# Tuning a nanobody against a bacterial DNA polymerase subunit beta

Target, bacterial DNA polymerase subunit beta (possibly a single domain): MRAYIWDIPIPQQRVRDFCQRWKIAELSLFGSVLREDFGPDSDVDVLVTFSNDAQWSLYEWVEMIAELREIFGRDVDLLSRQSLRNPFRRHEILKTRETLYAA

Starting nanobody (VHH), 126 residues: QVQLQESGGGLVQAGGSLTLSCAVSGLTFSDYGMGWFRQAPGKEREFVAAIRSSGSRTYYTDSVKGRFTISRDNAKNTVFLQMNSLKPEDTAVYYCAAGVSIWFLIDSDNPGLLYWGQGTQVTVSS

The predicted pose of the binder on its target:
């Protein structure tokens, strides 16, 4: 697992603990954080795959995103693989992602 | 309690312009992506435009690209949709929406993950 993506430190233990608590089987980064167009105002795009028994309401999504913001020290936009419906966007994200955690 | 209140709708001639506004309360506005959807009579609600919480990136459906501009003022908790070169096919009820992730606005089929406004009617006459 990378220690940094651009100037964002990756606290590996915090990521692992987060994924275990939220029943996340895989956590990946995608989008501009992996490219040269990432800047000081860019959000970190995070893709998660939940375990089959995870069912989270909007309240839990707000909590997950708040925790991820603390972990990465930046704004985060969180996407679930299970809710990703556009097939062209799905293909591009899955092809280009950088995985930080896998169960 | 979260409230989204649209304003600025009305009747306009084809080729004209309107600015929609959406005032938001009851949430930390700077943590939310904002978007506009529209629903014409007898049709499904469709995505129009979205803007990330920071304002750093915008998204548009193809049919409005180059004519509509989404913007936000985080100090005033307000999102805007500037609509130029209006066409009769833009006639719809326009809804403001808030999502804690931009992905709820632009790549989600679950409207229950969004906060919604009540809608404002835009009518474009030929």
């Amino acid at each position: 697992m990378r220690a940094y993506i651009w100037d964002i430190p990756i606290p590996q233990q915090r990521v692992r603990d987060f994924c275990q608590r939220w029943k996340i089987a895989e956590l990946s980064l995608f989008g501009s954080v992996l490219r040269e167009d990432f800047g000081p105002d860019s959000d970190v795009d995070v893709l998660v795959t939940f375990s089959n028994d995870a069912q989270w309401s909007l309240y839990e999504w707000v909590e997950m995103i708040a925790e991820l913001r603390e972990i990465f020290g930046r704004d985060v936009d969180l996407l679930s693989r299970q809710s990703l419906r556009n097939p062209f966007r799905r293909h591009e994200i899955l092809k280009t992602r950088e995985t930080l955690y896998a169960a | 309690q979260v409230q989204l209140q649209e304003s600025g709708g009305g009747l306009v001639q084809a080729g004209g312009s309107l600015t929609l506004s959406c005032a938001v309360s009851g949430l930390t506005f700077s943590d939310y992506g904002m978007g506009w959807f529209r629903q014409a009579p007898g049709k499904e609600r469709e995505f129009v435009a979205a803007i990330r919480s920071s304002g750093s990136r915008t998204y548009y459906t193809d049919s409005v690209k180059g004519r509509f501009t989404i913007s936000r003022d985080n100090a005033k908790n307000t999102v805007f949709l500037q609509m130029n070169s209006l066409k009769p096919e833009d006639t719809a009820v326009y809804y403001c929406a808030a999502g804690v992730s931009i992905w709820f606005l632009i790549d989600s089929d679950n409207p229950g993950l969004l906060y919604w406004g009540q809608g404002t009617q835009v009518t474009v006459s030929s």

The site on the target includes nonpolar helix residues (Leu58, Trp61, Val62, Ile65), strand residues (Asp45, Asp77, Leu78, Leu79) and a border of arginines (Arg69, Arg85, Arg89). The nanobody meets it through its CDR loops, chiefly CDR3. Numbering is sequential along each chain and follows no antibody scheme.

All structures and binding effects here are computational predictions, with no experimental measurements behind them. Each candidate is compared with the parent sequence, the best design up to that point. Changes are always in the binder.

## 1. S53H

Problem: Identify the impact of S53H on predicted binding strength.

Solution: Predicted binding strength decreases. Ser53 in CDR2 only grazes target Asp43 and Asp75, whereas histidine packs against Asp75 and hydrogen-bonds to it. These apparent gains do not explain the decline. The parent sequence stays.

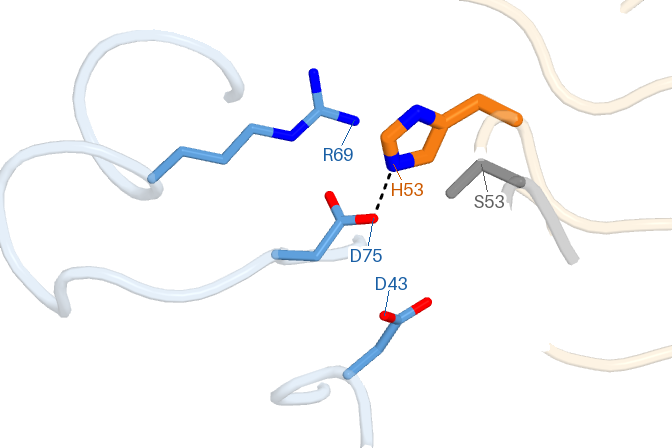
S53H near target Asp43, Arg69 and Asp75, with the old side chain gray, the new one orange and target residues blue. In every panel, a dashed line is a polar contact in that particular model; the text follows the consensus of the predictions, so the two can differ.

## 2. Y32V and S101W

Problem: Should the Y32V, S101W candidate be expected to bind worse than the parent sequence?

Solution: Yes, much worse, and it cannot be placed reliably on the target. In the parent sequence, CDR1's Tyr32 brushes target Val62, and CDR3's Ser101 hydrogen-bonds to the backbone of target Leu78. Tryptophan may be too bulky so close to a strand, but either change could be responsible. Both are dropped.

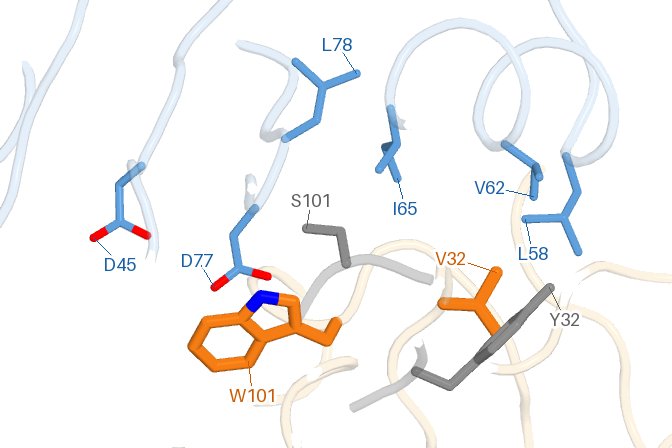
S101W and Y32V with target Val62, Ile65, Asp77 and Leu78.

## 3. R52S

Problem: Going by predicted binding, is R52S something I'd regret ordering?

Solution: Probably; predicted binding gets much worse. Arg52 in CDR2 forms salt bridges with target Asp43, Asp45 and Asp77, while serine scarcely reaches Asp43. Binder Arg57 steps in to pair with Asp45 and Asp77, yet does not rescue the candidate. This acidic cluster appears to need a long, positive side chain at 52, so arginine stays.

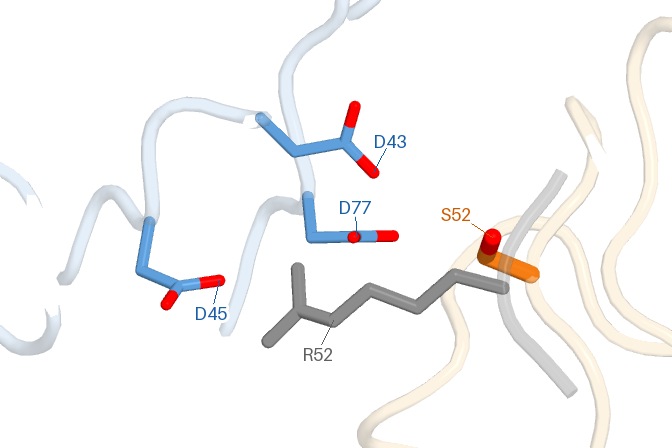
R52S beside target Asp43, Asp45 and Asp77.

## 4. R52N and S53N

Problem: Tell me whether R52N with S53N affects modelled binding.

Solution: It seems to: modelled binding weakens greatly. Asn52 offers a hydrogen bond to target Asp43 in place of arginine's salt bridges, and Asn53 only skims target Arg69 and Asp75. Binder Arg57 again pairs with target Asp45. Lost charge is the likely cause, although S53N may contribute. Neither change is kept.

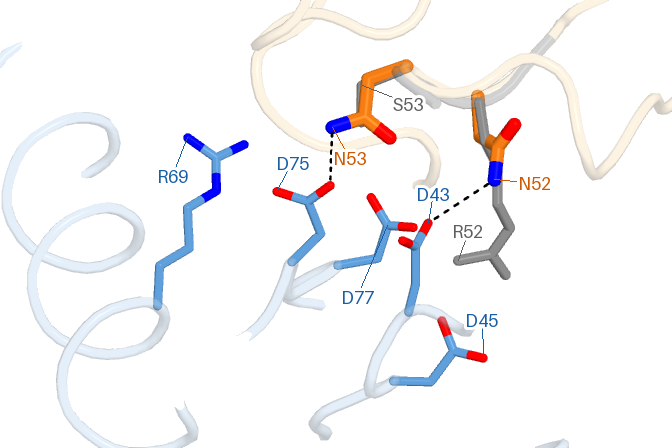
R52N and S53N with target Asp43, Asp45, Asp75 and Asp77.

## 5. S101R, I102R and F104V

Problem: What impact do S101R, I102R and F104V have on computed binding strength?

Solution: It falls sharply, and no dependable bound structure emerges. In the parent sequence, Ser101 and Ile102 hold CDR3 against target Leu78 and Asp77, while Phe104 packs on target Trp61. The arginines may crowd the strand, and valine lacks phenylalanine's broad ring, but these effects cannot be separated. All are discarded.

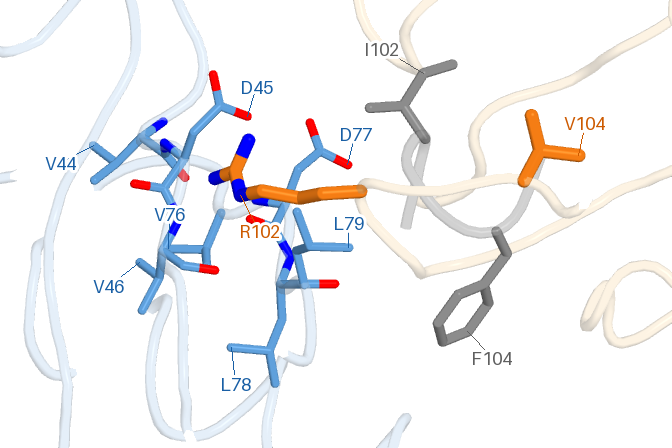
I102R and F104V laid onto the earlier design's pose, near target Asp45, Asp77 and Leu78.

## 6. S53E and L113R

Problem: Is the S53E, L113R candidate predicted to bind worse than the parent sequence?

Solution: Yes, far worse, with its position on the target uncertain. Glutamate would put negative charge near target Asp43 and Asp75, which Ser53 grazes. Arginine would put a charge where CDR3's Leu113 rests on nonpolar target Leu58. Either mismatch could matter, and the parent sequence stays.

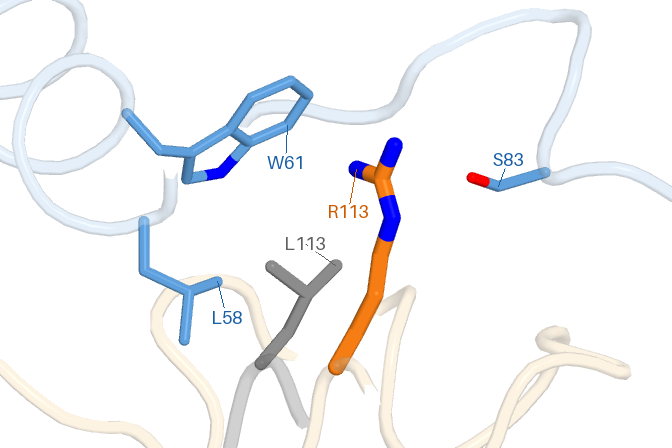
L113R near target Leu58, Trp61 and Ser83.

## 7. D31N, V100A and D109G

Problem: Would the predictions make me regret ordering D31N, V100A and D109G together?

Solution: No, predicted binding improves. Asn31 in CDR1 still packs on target Arg69, without aspartate's salt bridge or backbone hydrogen bond. In CDR3, Gly109 gives up the salt bridge to target Arg85, and Ala100 only brushes target Val62 and Ile65, where valine packed.

Elsewhere, binder Asp107 loses some contact with target Asn86 and Arg89, but Ser101 now packs on target Asp77 and Leu78, and Phe104 on target Ile65. The smaller side chains may let CDR3 settle more snugly, though this candidate cannot credit any one change. It becomes the parent sequence.

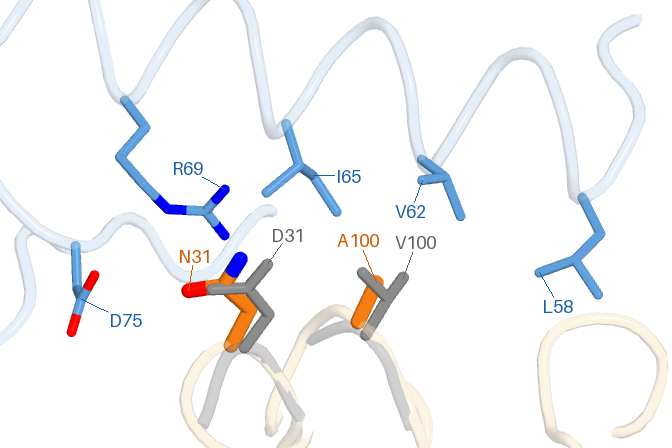
V100A and D31N with target Val62, Ile65 and Arg69.

## 8. S101K, W103K and Y115V

Problem: Do S101K, W103K and Y115V together affect predicted binding?

Solution: They seem to: predicted binding weakens severely, leaving no trustworthy pose. In the parent sequence, CDR3's Trp103 packs among target Phe30, Asp45, Asp77, Leu79 and Arg89 and hydrogen-bonds to Asp45. Lysine cannot reproduce that flat surface. The candidate also disturbs Ser101 at the strand and Tyr115 on target Leu58, so blame cannot be assigned. None of it is kept.

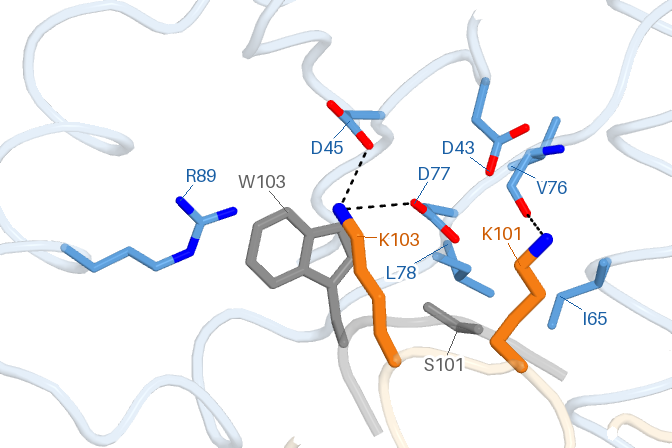
W103K and S101K with target Asp45, Asp77, Leu78 and Arg89.

## 9. I106L and Y115W

Problem: Identify the impact of I106L and Y115W on modelled binding strength.

Solution: Modelled binding strength increases. Ile106 in CDR3 hardly meets target Arg89, whereas Leu106 hydrogen-bonds to it through its own backbone. Trp115 packs on target Leu58 as tyrosine did, perhaps covering it better with a larger ring. Binder Asn110 loses a hydrogen bond to target Ser83. Either change may supply the gain, and both enter the parent sequence.

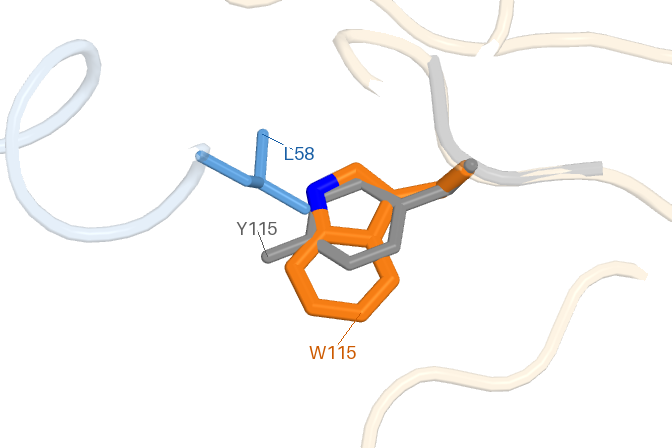
Y115W beside target Leu58.

## 10. S101G, L106F and D107E

Problem: Should we expect S101G, L106F and D107E together to bind worse than the parent sequence?

Solution: Yes, much worse, and the modelled complex is unreliable. Glycine removes the hydroxyl of Ser101, which bonds to target Leu78. Phenylalanine adds bulk near target Arg89, and glutamate lengthens a side chain that meets target Leu84 and Arg85. The result judges only the combination, which is set aside.

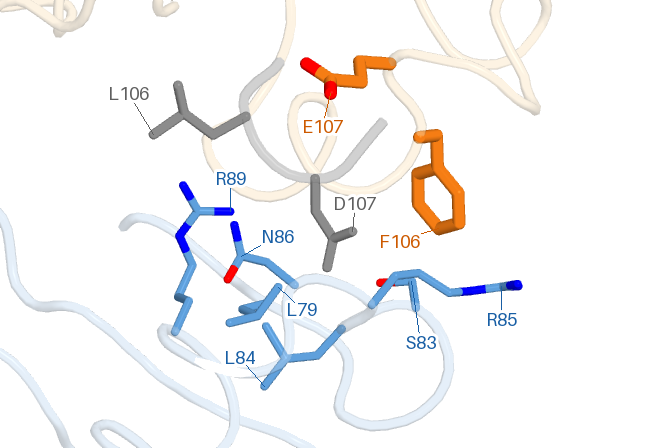
D107E and L106F laid onto the earlier design's pose, near target Leu84, Arg85 and Arg89.

## 11. S101R and W103L

Problem: Is S101R with W103L an order I'd regret, judging by computed binding?

Solution: Probably; computed binding gets far worse, with no convincing placement. Arginine is much longer than the serine fitted against target Asp77 and Leu78. Leucine is nonpolar but has neither tryptophan's ring nor its hydrogen-bond donor for target Asp45. Either could unseat CDR3, and the parent sequence stays.

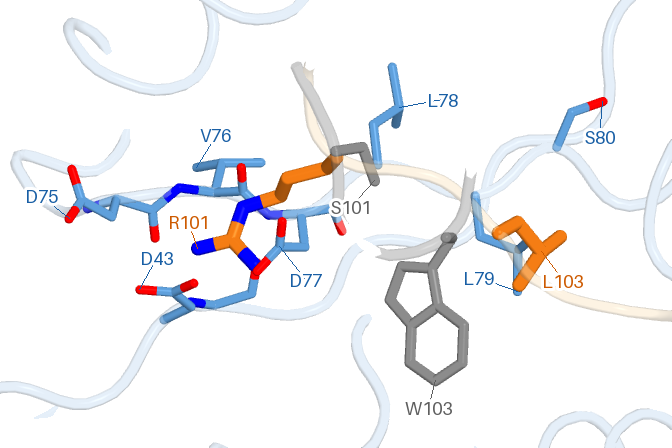
W103L and S101R laid onto the earlier design's pose, near target Asp77, Leu78 and Leu79.

## 12. A100T

Problem: Tell me whether A100T affects predicted binding.

Solution: It seems to: predicted binding weakens greatly, and the pose becomes uncertain. Ala100 lies lightly against target Val62, Ile65, Val76 and Asp77. Threonine adds a branch and a hydroxyl in mostly nonpolar surroundings, so the result suggests little spare room here. Alanine stays.

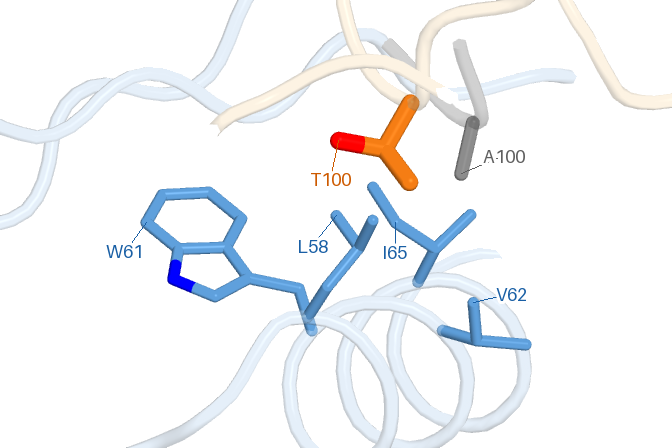
A100T facing target Leu58, Trp61, Val62 and Ile65.

## 13. S101Q and W103Y

Problem: How do S101Q and W103Y alter computed binding strength?

Solution: It drops steeply, and no credible bound arrangement is found. Glutamine can hydrogen-bond, but may be too long to meet the backbone of target Leu78 as serine does. Tyrosine is aromatic, but differs from tryptophan in shape and in where it would offer target Asp45 a donor. Their separate effects are unknown, and both are dropped.

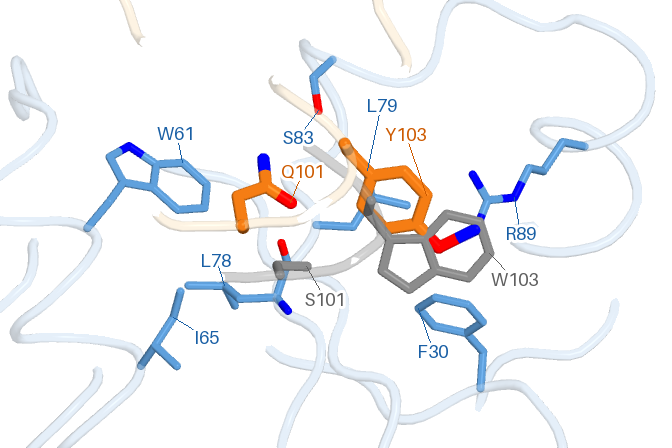
W103Y and S101Q with target Phe30, Leu78, Leu79 and Arg89.

## 14. N31M

Problem: Should the N31M candidate bind worse than the parent sequence, according to the predictions?

Solution: Yes, it is predicted to be far worse. Methionine packs on target Arg69 just as asparagine does, and binder Leu113 even gains contact with target Leu58. The contacts leave the loss unexplained, though a shorter polar residue may better suit this charged spot. Asn31 stays.

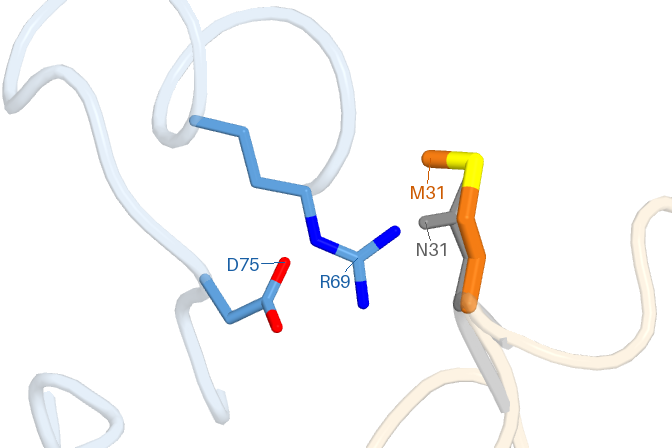
N31M near target Arg69 and Asp75.

## 15. S53Y

Problem: On modelled binding alone, would I regret ordering S53Y?

Solution: Probably; modelled binding gets much worse. Where serine makes only glancing contact, tyrosine packs on target Arg69 and Asp75 and hydrogen-bonds to Arg69 and the Val76 backbone. However, binder Asn31 loses its packing on target Arg69, and Ser101 its packing on target Asp77 and Leu78. The ring may gain local contacts by displacing more valuable ones. Ser53 stays.

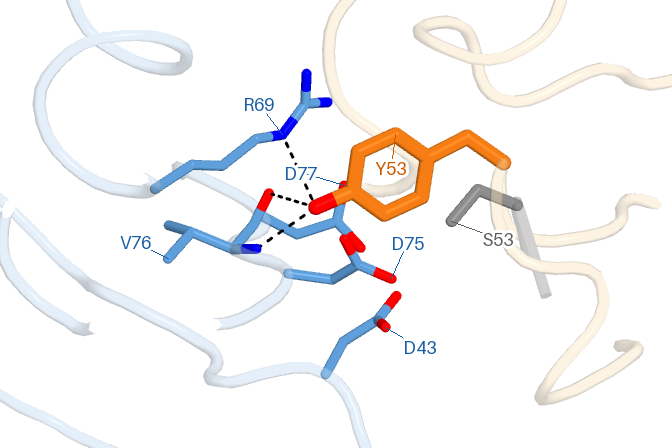
S53Y with target Arg69, Asp75 and Val76.

## 16. A100V

Problem: Does A100V make a difference to predicted binding?

Solution: It seems to: predicted binding weakens substantially. Unlike alanine, valine packs firmly on target Leu58, Trp61 and Ile65, but binder Phe104 loses target Ile65 and binder Leu113 loses target Trp61. Like threonine, this branched residue appears to crowd the helix. The reversal suggests that V100A contributed to candidate 7's gain, and alanine stays.

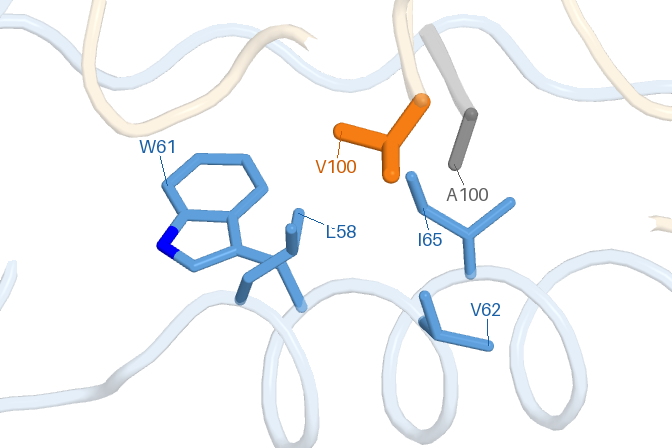
A100V against target Leu58, Trp61, Val62 and Ile65.

## 17. D107E

Problem: Identify the impact of D107E alone on predicted binding strength.

Solution: Predicted binding strength increases. Asp107 packs on target Leu84 and hydrogen-bonds to the backbone of target Arg85. Glutamate keeps those contacts and adds packing on target Leu79 and Arg89, a hydrogen bond to the Asn86 backbone and a salt bridge with Arg89. Its extra methylene probably supplies the reach.

Candidate 10's loss therefore seems to involve S101G or L106F. D107E joins the parent sequence.

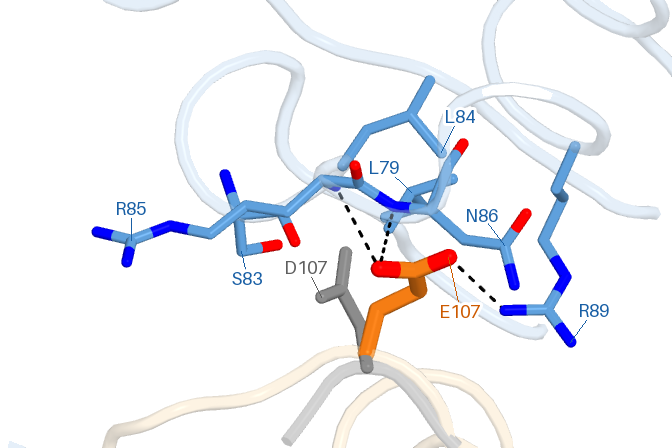
D107E among target Leu79, Leu84, Arg85, Asn86 and Arg89.

## 18. E107I

Problem: Is E107I expected to bind worse than the parent sequence?

Solution: Yes, far worse. Isoleucine packs on target Ser83 and Arg89, but loses glutamate's salt bridge with Arg89 and its hydrogen bonds to the target loop's backbone. Nonpolar contact apparently cannot replace a well-placed carboxylate, so Glu107 stays.

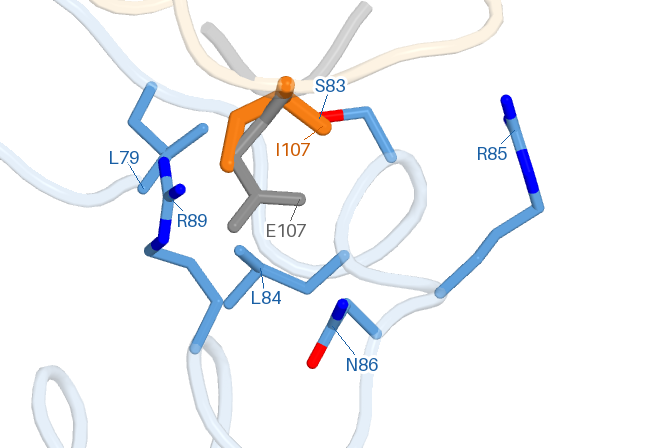
E107I near target Ser83, Arg85, Asn86 and Arg89.

## 19. S30A and R52K

Problem: Do the predictions suggest I'd regret ordering S30A with R52K?

Solution: Probably; predicted binding gets worse. Ala30 in CDR1 loses serine's faint contact with target Asp75. Lys52 remains positive, but pairs with target Asp43 and Asp77, whereas arginine pairs with Asp45 and Asp77. The decline is milder than with neutral residues at 52, suggesting that charge matters and arginine's shape may help too. S30A could share the blame, and neither change is kept.

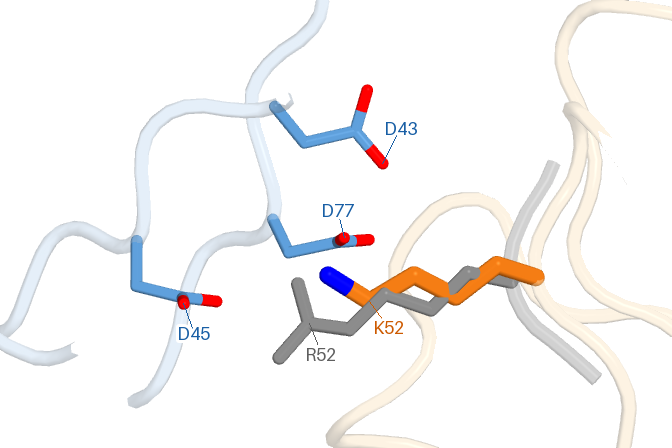
R52K beside target Asp43, Asp45 and Asp77.

## The resulting design

Candidate 17 is the best overall. It carries D31N, V100A, I106L, D107E, D109G and Y115W, has a confidently modelled interface, and is predicted to bind far better than the starting nanobody.

Final sequence: QVQLQESGGGLVQAGGSLTLSCAVSGLTFSNYGMGWFRQAPGKEREFVAAIRSSGSRTYYTDSVKGRFTISRDNAKNTVFLQMNSLKPEDTAVYYCAAGASIWFLLESGNPGLLWWGQGTQVTVSS

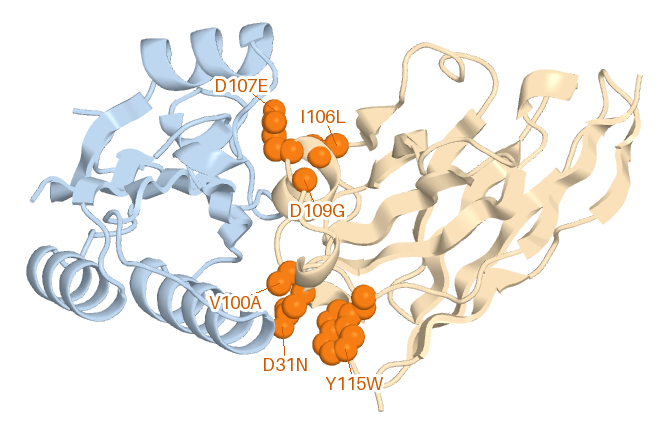
The whole final complex, with the target pale blue, the binder pale orange and side chains that differ from the start as orange spheres.

## What this target wants from a binder

The predictions favor complementary charges on either side of CDR3's central contacts: binder Arg52 for target Asp45 and Asp77, and binder Glu107 for target Arg89 and the neighboring loop backbone.

At the center, they favor keeping binder Ser101 and Ile102 against the target strand, with the ring of Trp103 packed beside it and hydrogen-bonded to target Asp45. Every candidate that alters these residues fares far worse, though always with multiple changes, so their individual importance is inferred.

Along the target helix, they favor nonpolar packing from binder Phe104, Leu113 and Trp115, with a small alanine at 100 apparently leaving room for it. In CDR1 and CDR2, the modest polar side chains of Asn31 and Ser53 are preferred.

They disfavor neutral residues at 52, bulk at 53, branching at 100, methionine at 31 and isoleucine at 107. Extra contacts from one side chain deserve caution when its neighbors lose theirs.